Q: Which surface of the target does this binder cover?

A: The target is a TfoX N-terminal domain-containing protein from Bacteroidota. The 92-residue minibinder lies across strands and loops where exposed hydrophobic side chains sit among lysines and arginines. All structures and changes in binding described here are computed, not measured.

Q: Here is the target sequence: MTAAETQFDAMAQALEGAEDVTRGKLFGHPSLQVKGKAFALRYHDELVFKLGRSRVDDLLATHPEAVRFDPSGKGRAMKDWLHVPLSLGVDWLAWAESARKFVHDHA

And the starting binder: FEEAFKKIQQLFLSAKNAKDKEERRYYLKKLFELFNEFKREFKAYEGDEDDDDDEDDDDDDADAFDDLDDDDLKDLMEIIFDEFDDYYKKIQ

A model of the two together, with the target as the first chain:
């Protein structure tokens, strides 16, 4: 298992038991969902979180390795989603819970 | 290919001008399905079919758009159309 697979599974296990979180797929990529809406995604060997535009903008200012999620690679990004390399070493479960809460509150 | 381009352009405009998220989702699902059909035909035209299993995009379902909110649908609509425009330019 890759580091991203390991971390994604850990987040899923922590959240599935208590938060109405389910596993899914978003265009073939493993996802986590709340109320039927995706909030986290394993994208290749990295993690992607729906944190909302304001939070994404704030995090980009303080975490230069993170980028807006740009699935085409052509500069047109999903503005609410942050694409985070595992080298960043953040509290992945805390970020996953923040994403879950954002999506839950805006569903 | 010209008829497909016209249909895809019409679906994009319909999704862009949609009055609510349910209408936008409807047109975007149609756009996605037609664009995936186009991509399969384009790949067959290029003769690459036997080595094309390493893509992460699976054509699995337009139901993925049910998992997204309207802000995401708007962003994704633009992303898909930009990808389509690149294919169109390749055959000009």
């Amino acid at each position: 298992m890759t580091a991203a697979e390991t971390q994604f599974d850990a987040m899923a296990q922590a959240l599935e038991g208590a938060e109405d979180v389910t596993r899914g797929k978003l265009f073939g990529h493993p996802s986590l969902q709340v109320k039927g809406k995706a909030f986290a995604l394993r994208y290749h060997d990295e993690l992607v979180f729906k944190l909302g535009r304001s939070r994404v903008d704030d995090l980009l200012a303080t975490h230069p390795e993170a980028v807006r999620f740009d699935p085409s690679g052509k500069g047109r990004a999903m503005k609410d989603w942050l694409h985070v390399p595992l080298s960043l070493g953040v509290d992945w479960l805390a970020w996953a819970e923040s994403a879950r809460k954002f999506v839950h509150d805006h569903a | 290919f010209e008829e497909a381009f016209k249909k895809i352009q019409q679906l994009f405009l319909s999704a862009k001008n949609a009055k609510d998220k349910e209408e936008r989702r409807y047109y975007l699902k149609k756009l996605f399905e037609l664009f995936n059909e186009f991509k399969r035909e384009f790949k067959a035209y290029e003769g690459d079919e036997d080595d094309d299993d390493d893509e992460d995009d699976d054509d699995d379902d337009a139901d993925a758009f049910d998992d997204l909110d309207d802000d995401d649908l708007k962003d994704l609509m633009e992303i898909i159309f930009d990808e389509f425009d690149d294919y169109y330019k390749k055959i000009q």

How do they fit together?

A: Binder Phe32, Ala64, Phe65 and Leu76 gather around target Phe27, while acidic residues in and just before the binder's helix 4 pair with target Lys50, Lys74, Arg76 and Lys79. Each variant is compared with the parent, the best design so far.

Q: What does R25K+D56L do to the strength of the complex?

A: Nothing notable is predicted, so the parent stays. Lysine in helix 2 removes binder Arg25's close approach to the similarly charged target Lys37, and binder Leu56, in a loop, rests on target Phe27, which the aspartate only grazes. Both look helpful, yet bring no evident gain.

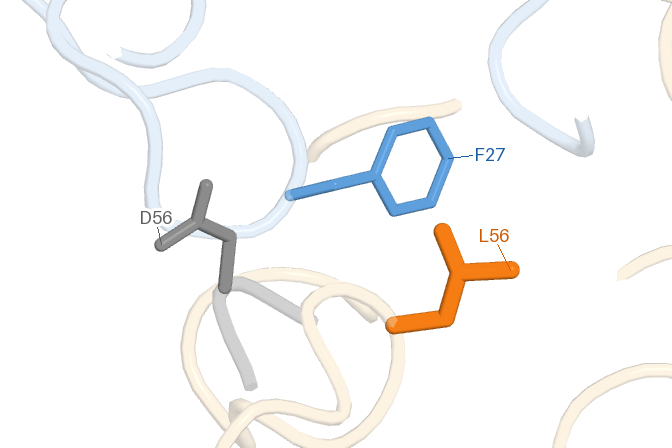
D56L near target Phe27, with the old binder overlaid on the new pose, the old side chain gray, the new orange and the target blue. These views use one predicted model apiece and draw its polar contacts as dashes; the discussion ignores those that don't recur across predictions.

Q: Can I order D56Q+A64L+D82Y without worrying about losing binding?

A: No, predicted binding drops sharply, and no reliable pose emerges. Leucine may crowd target Phe27 where binder Ala64 fits, and tyrosine cannot keep binder Asp82's salt bridge to target Arg76, but these are inferences from the parent.

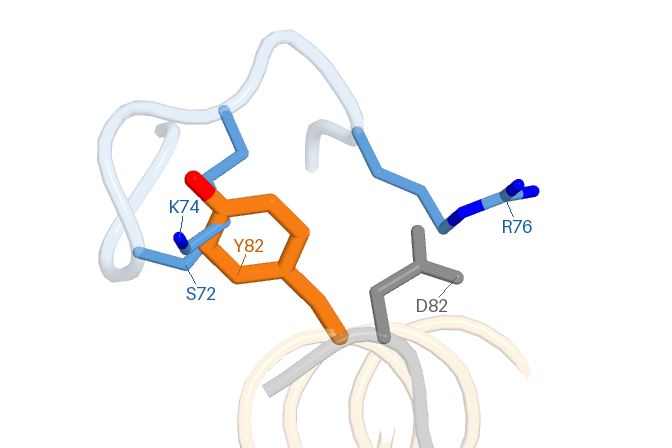
D82Y overlaid on the parent's pose, with target Ser72, Lys74 and Arg76.

Q: What does L68W+D69Q do to binding?

A: It weakens predicted binding. Binder Trp68 reaches beyond target Leu26 to Phe27, Met78 and Trp81. Its loop neighbour Gln69 gains contacts too, but reduces a salt bridge with target Lys50 to a hydrogen bond, and binder Glu78 stops packing against target Arg76. More contact need not mean a better fit.

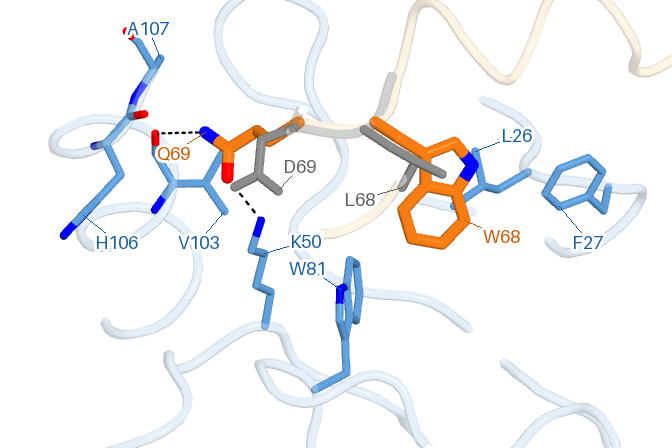
L68W+D69Q among target residues including Leu26, Phe27, Lys50 and Trp81.

Q: Would E78Y+F81N+D86A be considered an affinity-maturing change?

A: No, computed affinity stays flat and the parent remains. In helix 4, binder Tyr78 still touches target Arg76, but salt bridges to that arginine and target Lys74 disappear. Binder position 81 has no lasting contact either way, while binder Ala64 gains one with target Leu26.

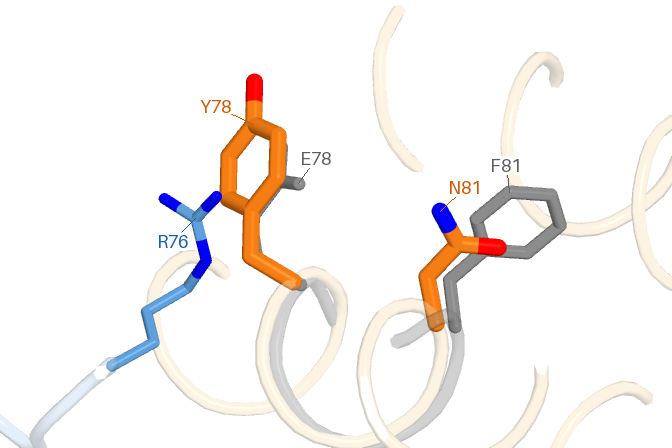
E78Y+F81N with target Arg76.

Q: True or false: compared with the parent, E78Y+D86A changes binding very little.

A: False; predicted binding deteriorates. The same salt bridges go, suggesting that at least one is useful. F81N apparently offsets the loss in the previous variant, perhaps indirectly, since the added contact between binder Ala64 and target Leu26 is absent here.

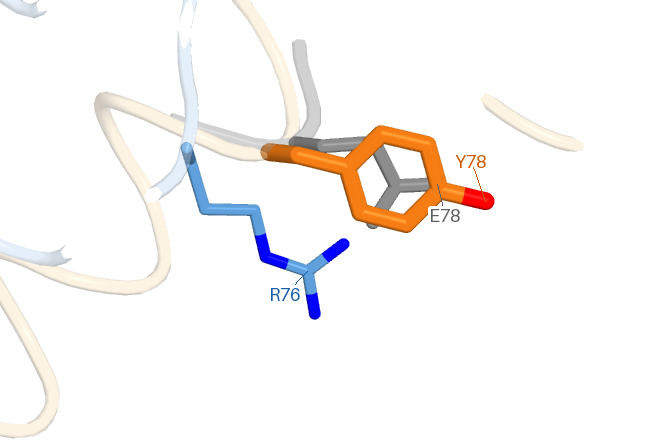
E78Y beside target Arg76.

Q: What does D57F+A64S+E83L do to the strength of the complex?

A: It is predicted to strengthen it, and this variant becomes the parent. Binder Ser64, in helix 3, stays small, touches target Leu26 and Phe27, and adds a hydrogen bond to the latter's backbone. Binder Leu83 newly meets target Ser72, while binder Phe57 finds no steady partner. No replacement can take sole credit.

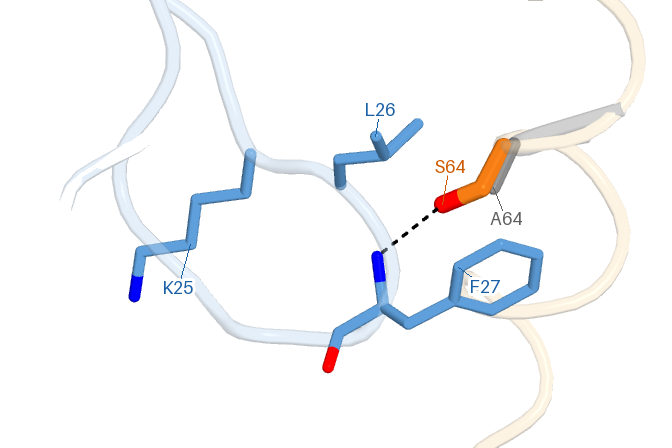
A64S with target Lys25, Leu26 and Phe27.

Q: Can I order F65L+D66L+D86N and expect to keep binding?

A: No, binding is expected to drop. Binder Leu65 hardly reaches target Phe27, and binder Asn86 loses the salt bridge to target Lys74; either could matter. Binder Leu76 also slips off target Met78. At binder position 66, the backbone hydrogen bond to target Lys37 survives the new side chain.

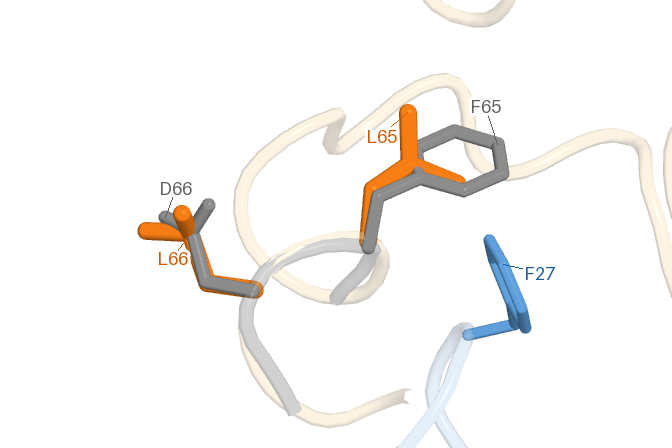
F65L+D66L with target Phe27.

Q: What does L76Y+L83F do to binding?

A: Modelled binding weakens. Binder Tyr76 keeps target Phe27 and Met78 and adds Pro71, but binder Phe83 leaves target Ser72, and binder Asp86 no longer lies against target Lys74. The larger rings may keep helix 4 from seating well.

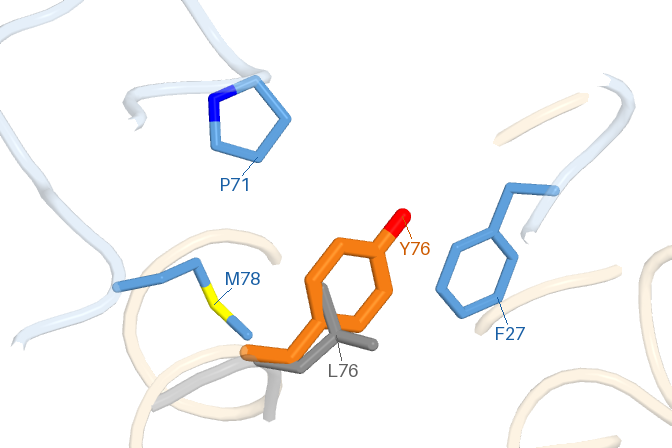
L76Y with target Phe27, Pro71 and Met78.

Q: Would D56Y+D86L count as affinity maturation?

A: Yes, predicted affinity rises, and both replacements carry forward. Where binder Asp56 has no stable partner, Tyr56 nestles among target Phe27, His29, Leu41, Tyr43, Phe69 and Pro71, with a backbone hydrogen bond to His29. Binder Asp59 also settles against target Phe27 and Gly28. A ring plausibly suits this largely aromatic patch, though its effect is not separated from that of binder Leu86, which touches target Lys74 without the former salt bridge.

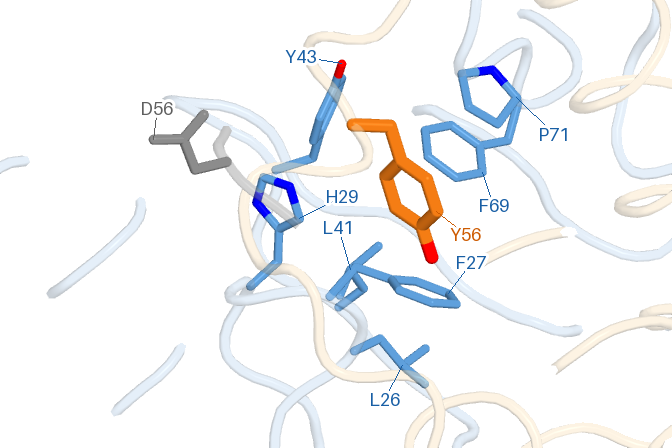
D56Y with target Phe27, His29, Leu41, Tyr43, Phe69 and Pro71, the old binder overlaid on the new pose.

Q: True or false: F32V+E55K leaves binding much like the parent's.

A: False; computed binding declines. The shorter binder Val32, in helix 2, loses target Phe27, and binder Lys55 loses the hydrogen bond that glutamate makes to target His44. Neighbouring binder Tyr56 also lets go of target Phe27 and His29, suggesting the disturbance spreads along the loop.

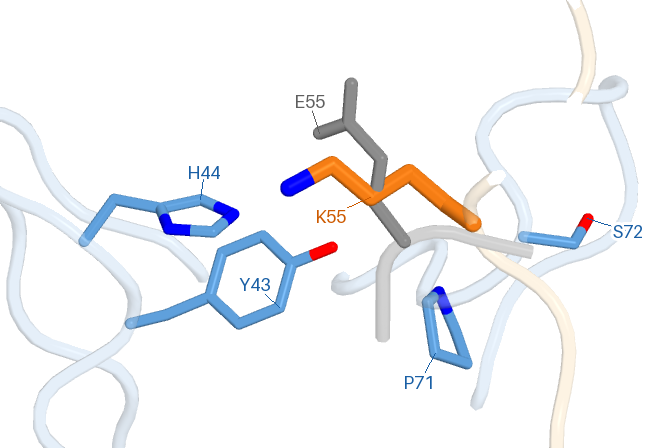
E55K with target Tyr43, His44, Pro71 and Ser72.

Q: What does E55V+L68F do to the strength of the complex?

A: It weakens the predicted complex and alters the pose. Binder Val55 trades the hydrogen bond with target His44 for contact with target Phe27, while binder Phe68 leaves target Leu26 and only brushes Met78. Both aromatics tried at binder position 68 accompany setbacks, so leucine may fit better.

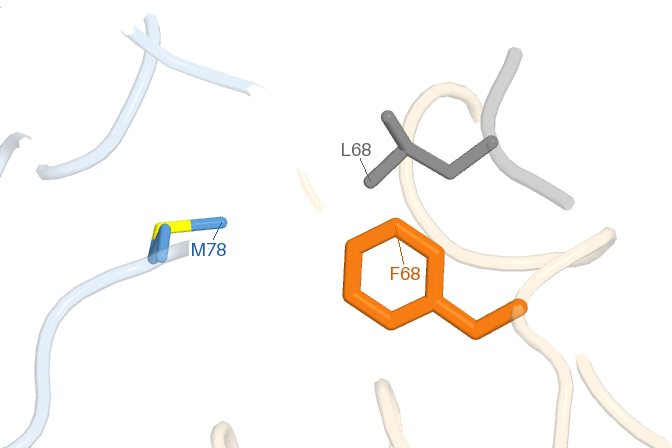
L68F near target Met78, with the old binder overlaid on the new pose.

Q: Can I order F32M+I79Y without risking binding?

A: No, predicted binding falls steeply, with no dependable pose. In the parent, binder Phe32 meets target Phe27, and binder Ile79 fits against target Pro71, Arg76 and Met78. Tyrosine may be too bulky there, and methionine may substitute poorly for a ring.

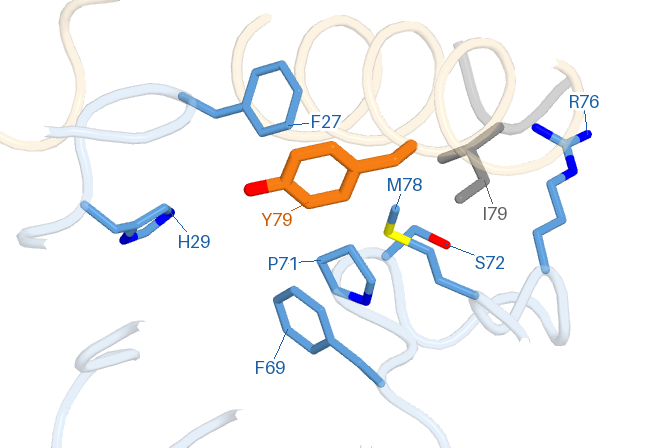
I79Y among target residues including Pro71, Arg76 and Met78.

Q: What does D75G+L86R do to binding?

A: It greatly weakens modelled binding and leaves the pose uncertain. Glycine removes binder Asp75's salt bridge to target Lys79 and its hydrogen bond to that residue's backbone, and may loosen helix 4. Binder Arg86 would also bring positive charge near target Lys74.

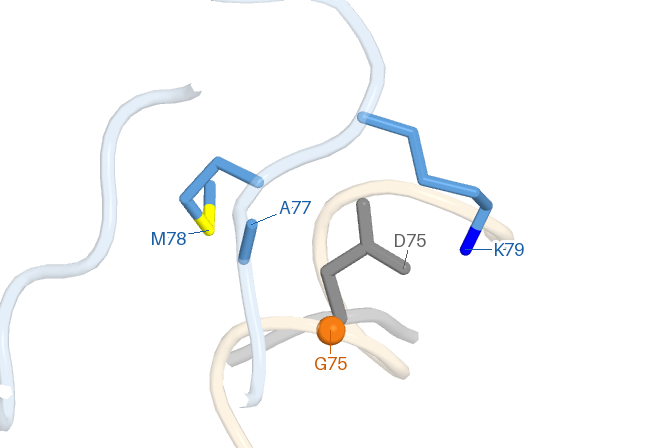
D75G overlaid on the parent's pose, with target Ala77, Met78 and Lys79.

Q: Would D61Y+D66R+E78T mature affinity?

A: No, it severely erodes predicted affinity. Binder Tyr61 gains packing and a hydrogen bond with target Phe27, but binder Phe32 loses that residue, binder Tyr56 loses target His29, and binder Thr78 loses target Arg76. Binder Arg66 keeps the backbone bond to target Lys37. The new ring may displace existing partners.

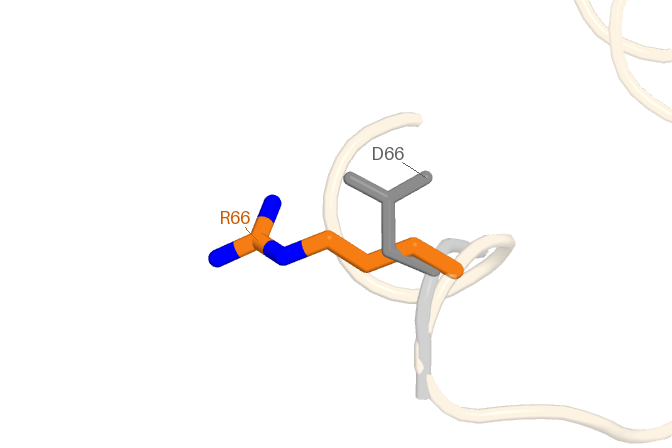
D66R, with no target residue near enough to draw.

Q: True or false: E49V+D53Q changes binding very little.

A: False; predicted binding improves, making this the parent. Binder loop position 49 has no steady target contact before or after, and binder Gln53 gives up a salt bridge to target Lys74. The contacts do not explain the gain.

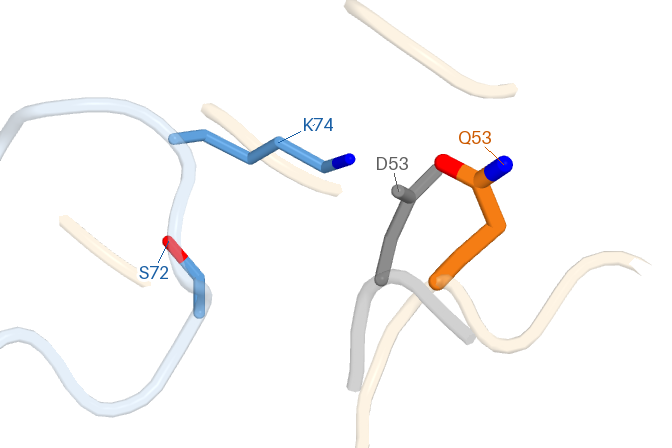
D53Q with target Ser72 and Lys74.

Q: What does E46I+D50L do to the strength of the complex?

A: It is computed to weaken it. Neither binder position engages the target before or after, but binder Asp59 loses its backbone hydrogen bond with target Phe27. An indirect change in loop shape is one possibility.

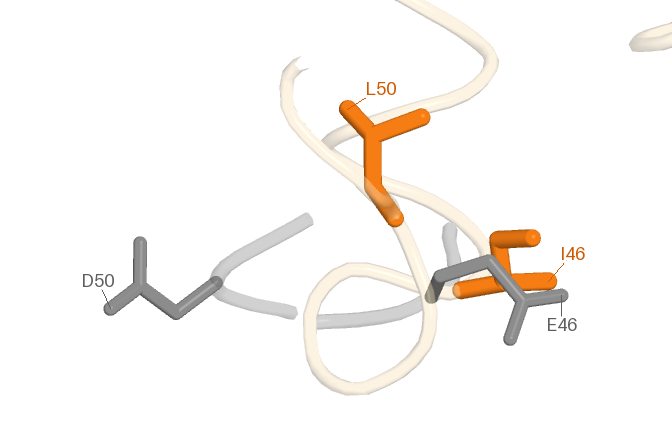
E46I+D50L, with no target residue near enough to draw.

Q: Can I order E55K+D67L+L83I without losing binding?

A: No, binding is expected to fall. Binder Lys55 again loses target His44. Binder Leu67 retains the backbone pairing with target Ala38 but cannot make aspartate's hydrogen bond to target Gln33. Binder Ile83 still touches target Ser72, so the lost polar contacts are the likelier cause.

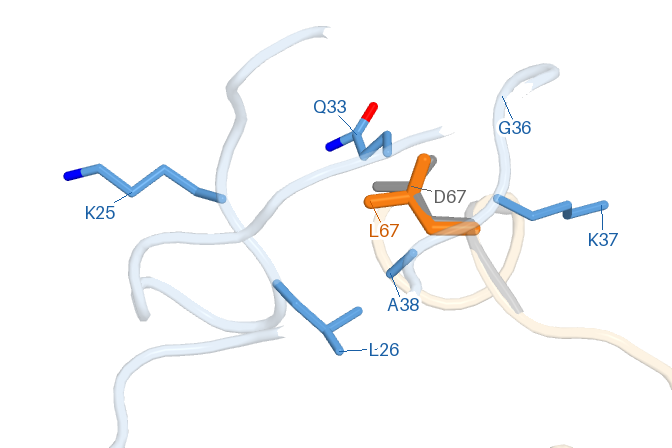
D67L among target residues including Leu26, Gln33 and Ala38.

Q: Which design is best overall?

A: The one carrying E49V+D53Q+D56Y+D57F+A64S+E83L+D86L, predicted to bind far better than the start, with a confidently modelled interface.

Its sequence is: FEEAFKKIQQLFLSAKNAKDKEERRYYLKKLFELFNEFKREFKAYEGDVDDDQDEYFDDDDADSFDDLDDDDLKDLMEIIFDLFDLYYKKIQ

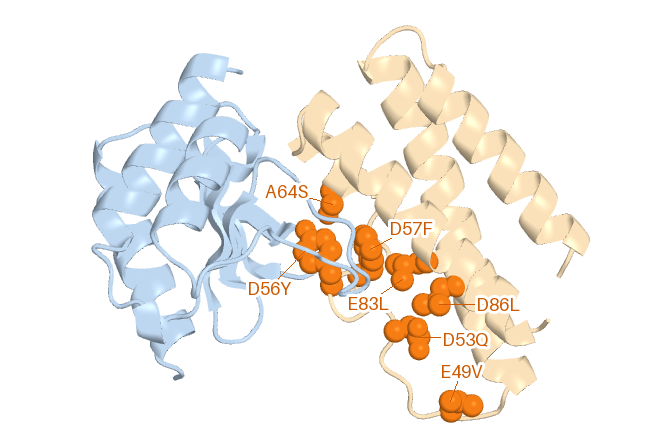
The final complex, with the target pale blue, the binder pale orange and side chains that differ from the start as orange spheres.

Q: What does this target want from a binder?

A: The predictions favor close-fitting cover for target Leu26, Phe27 and Met78, supplied by aromatic binder Phe32 and Phe65, aliphatic Leu68, Leu76 and Ile79, and small, hydrogen-bonding Ser64. They also favor binder Tyr56 in the patch around target His29, and binder Leu83 and Leu86 against target Ser72 and Lys74.

Around that core, they favor acidic partners: binder Asp69 and Asp72 for target Lys50, binder Asp75 for target Lys79, and binder Asp82 for target Arg76. Binder Glu55 and Asp67 supply hydrogen bonds to target His44 and Gln33. Salt bridges to target Lys74 appear dispensable.

The predictions discourage larger rings at binder positions 68, 76, 79 and 83, removing the rings at 32 and 65, and losing the acids at 55, 75 and 82. Every variant combines replacements, so these preferences for individual positions remain inferences.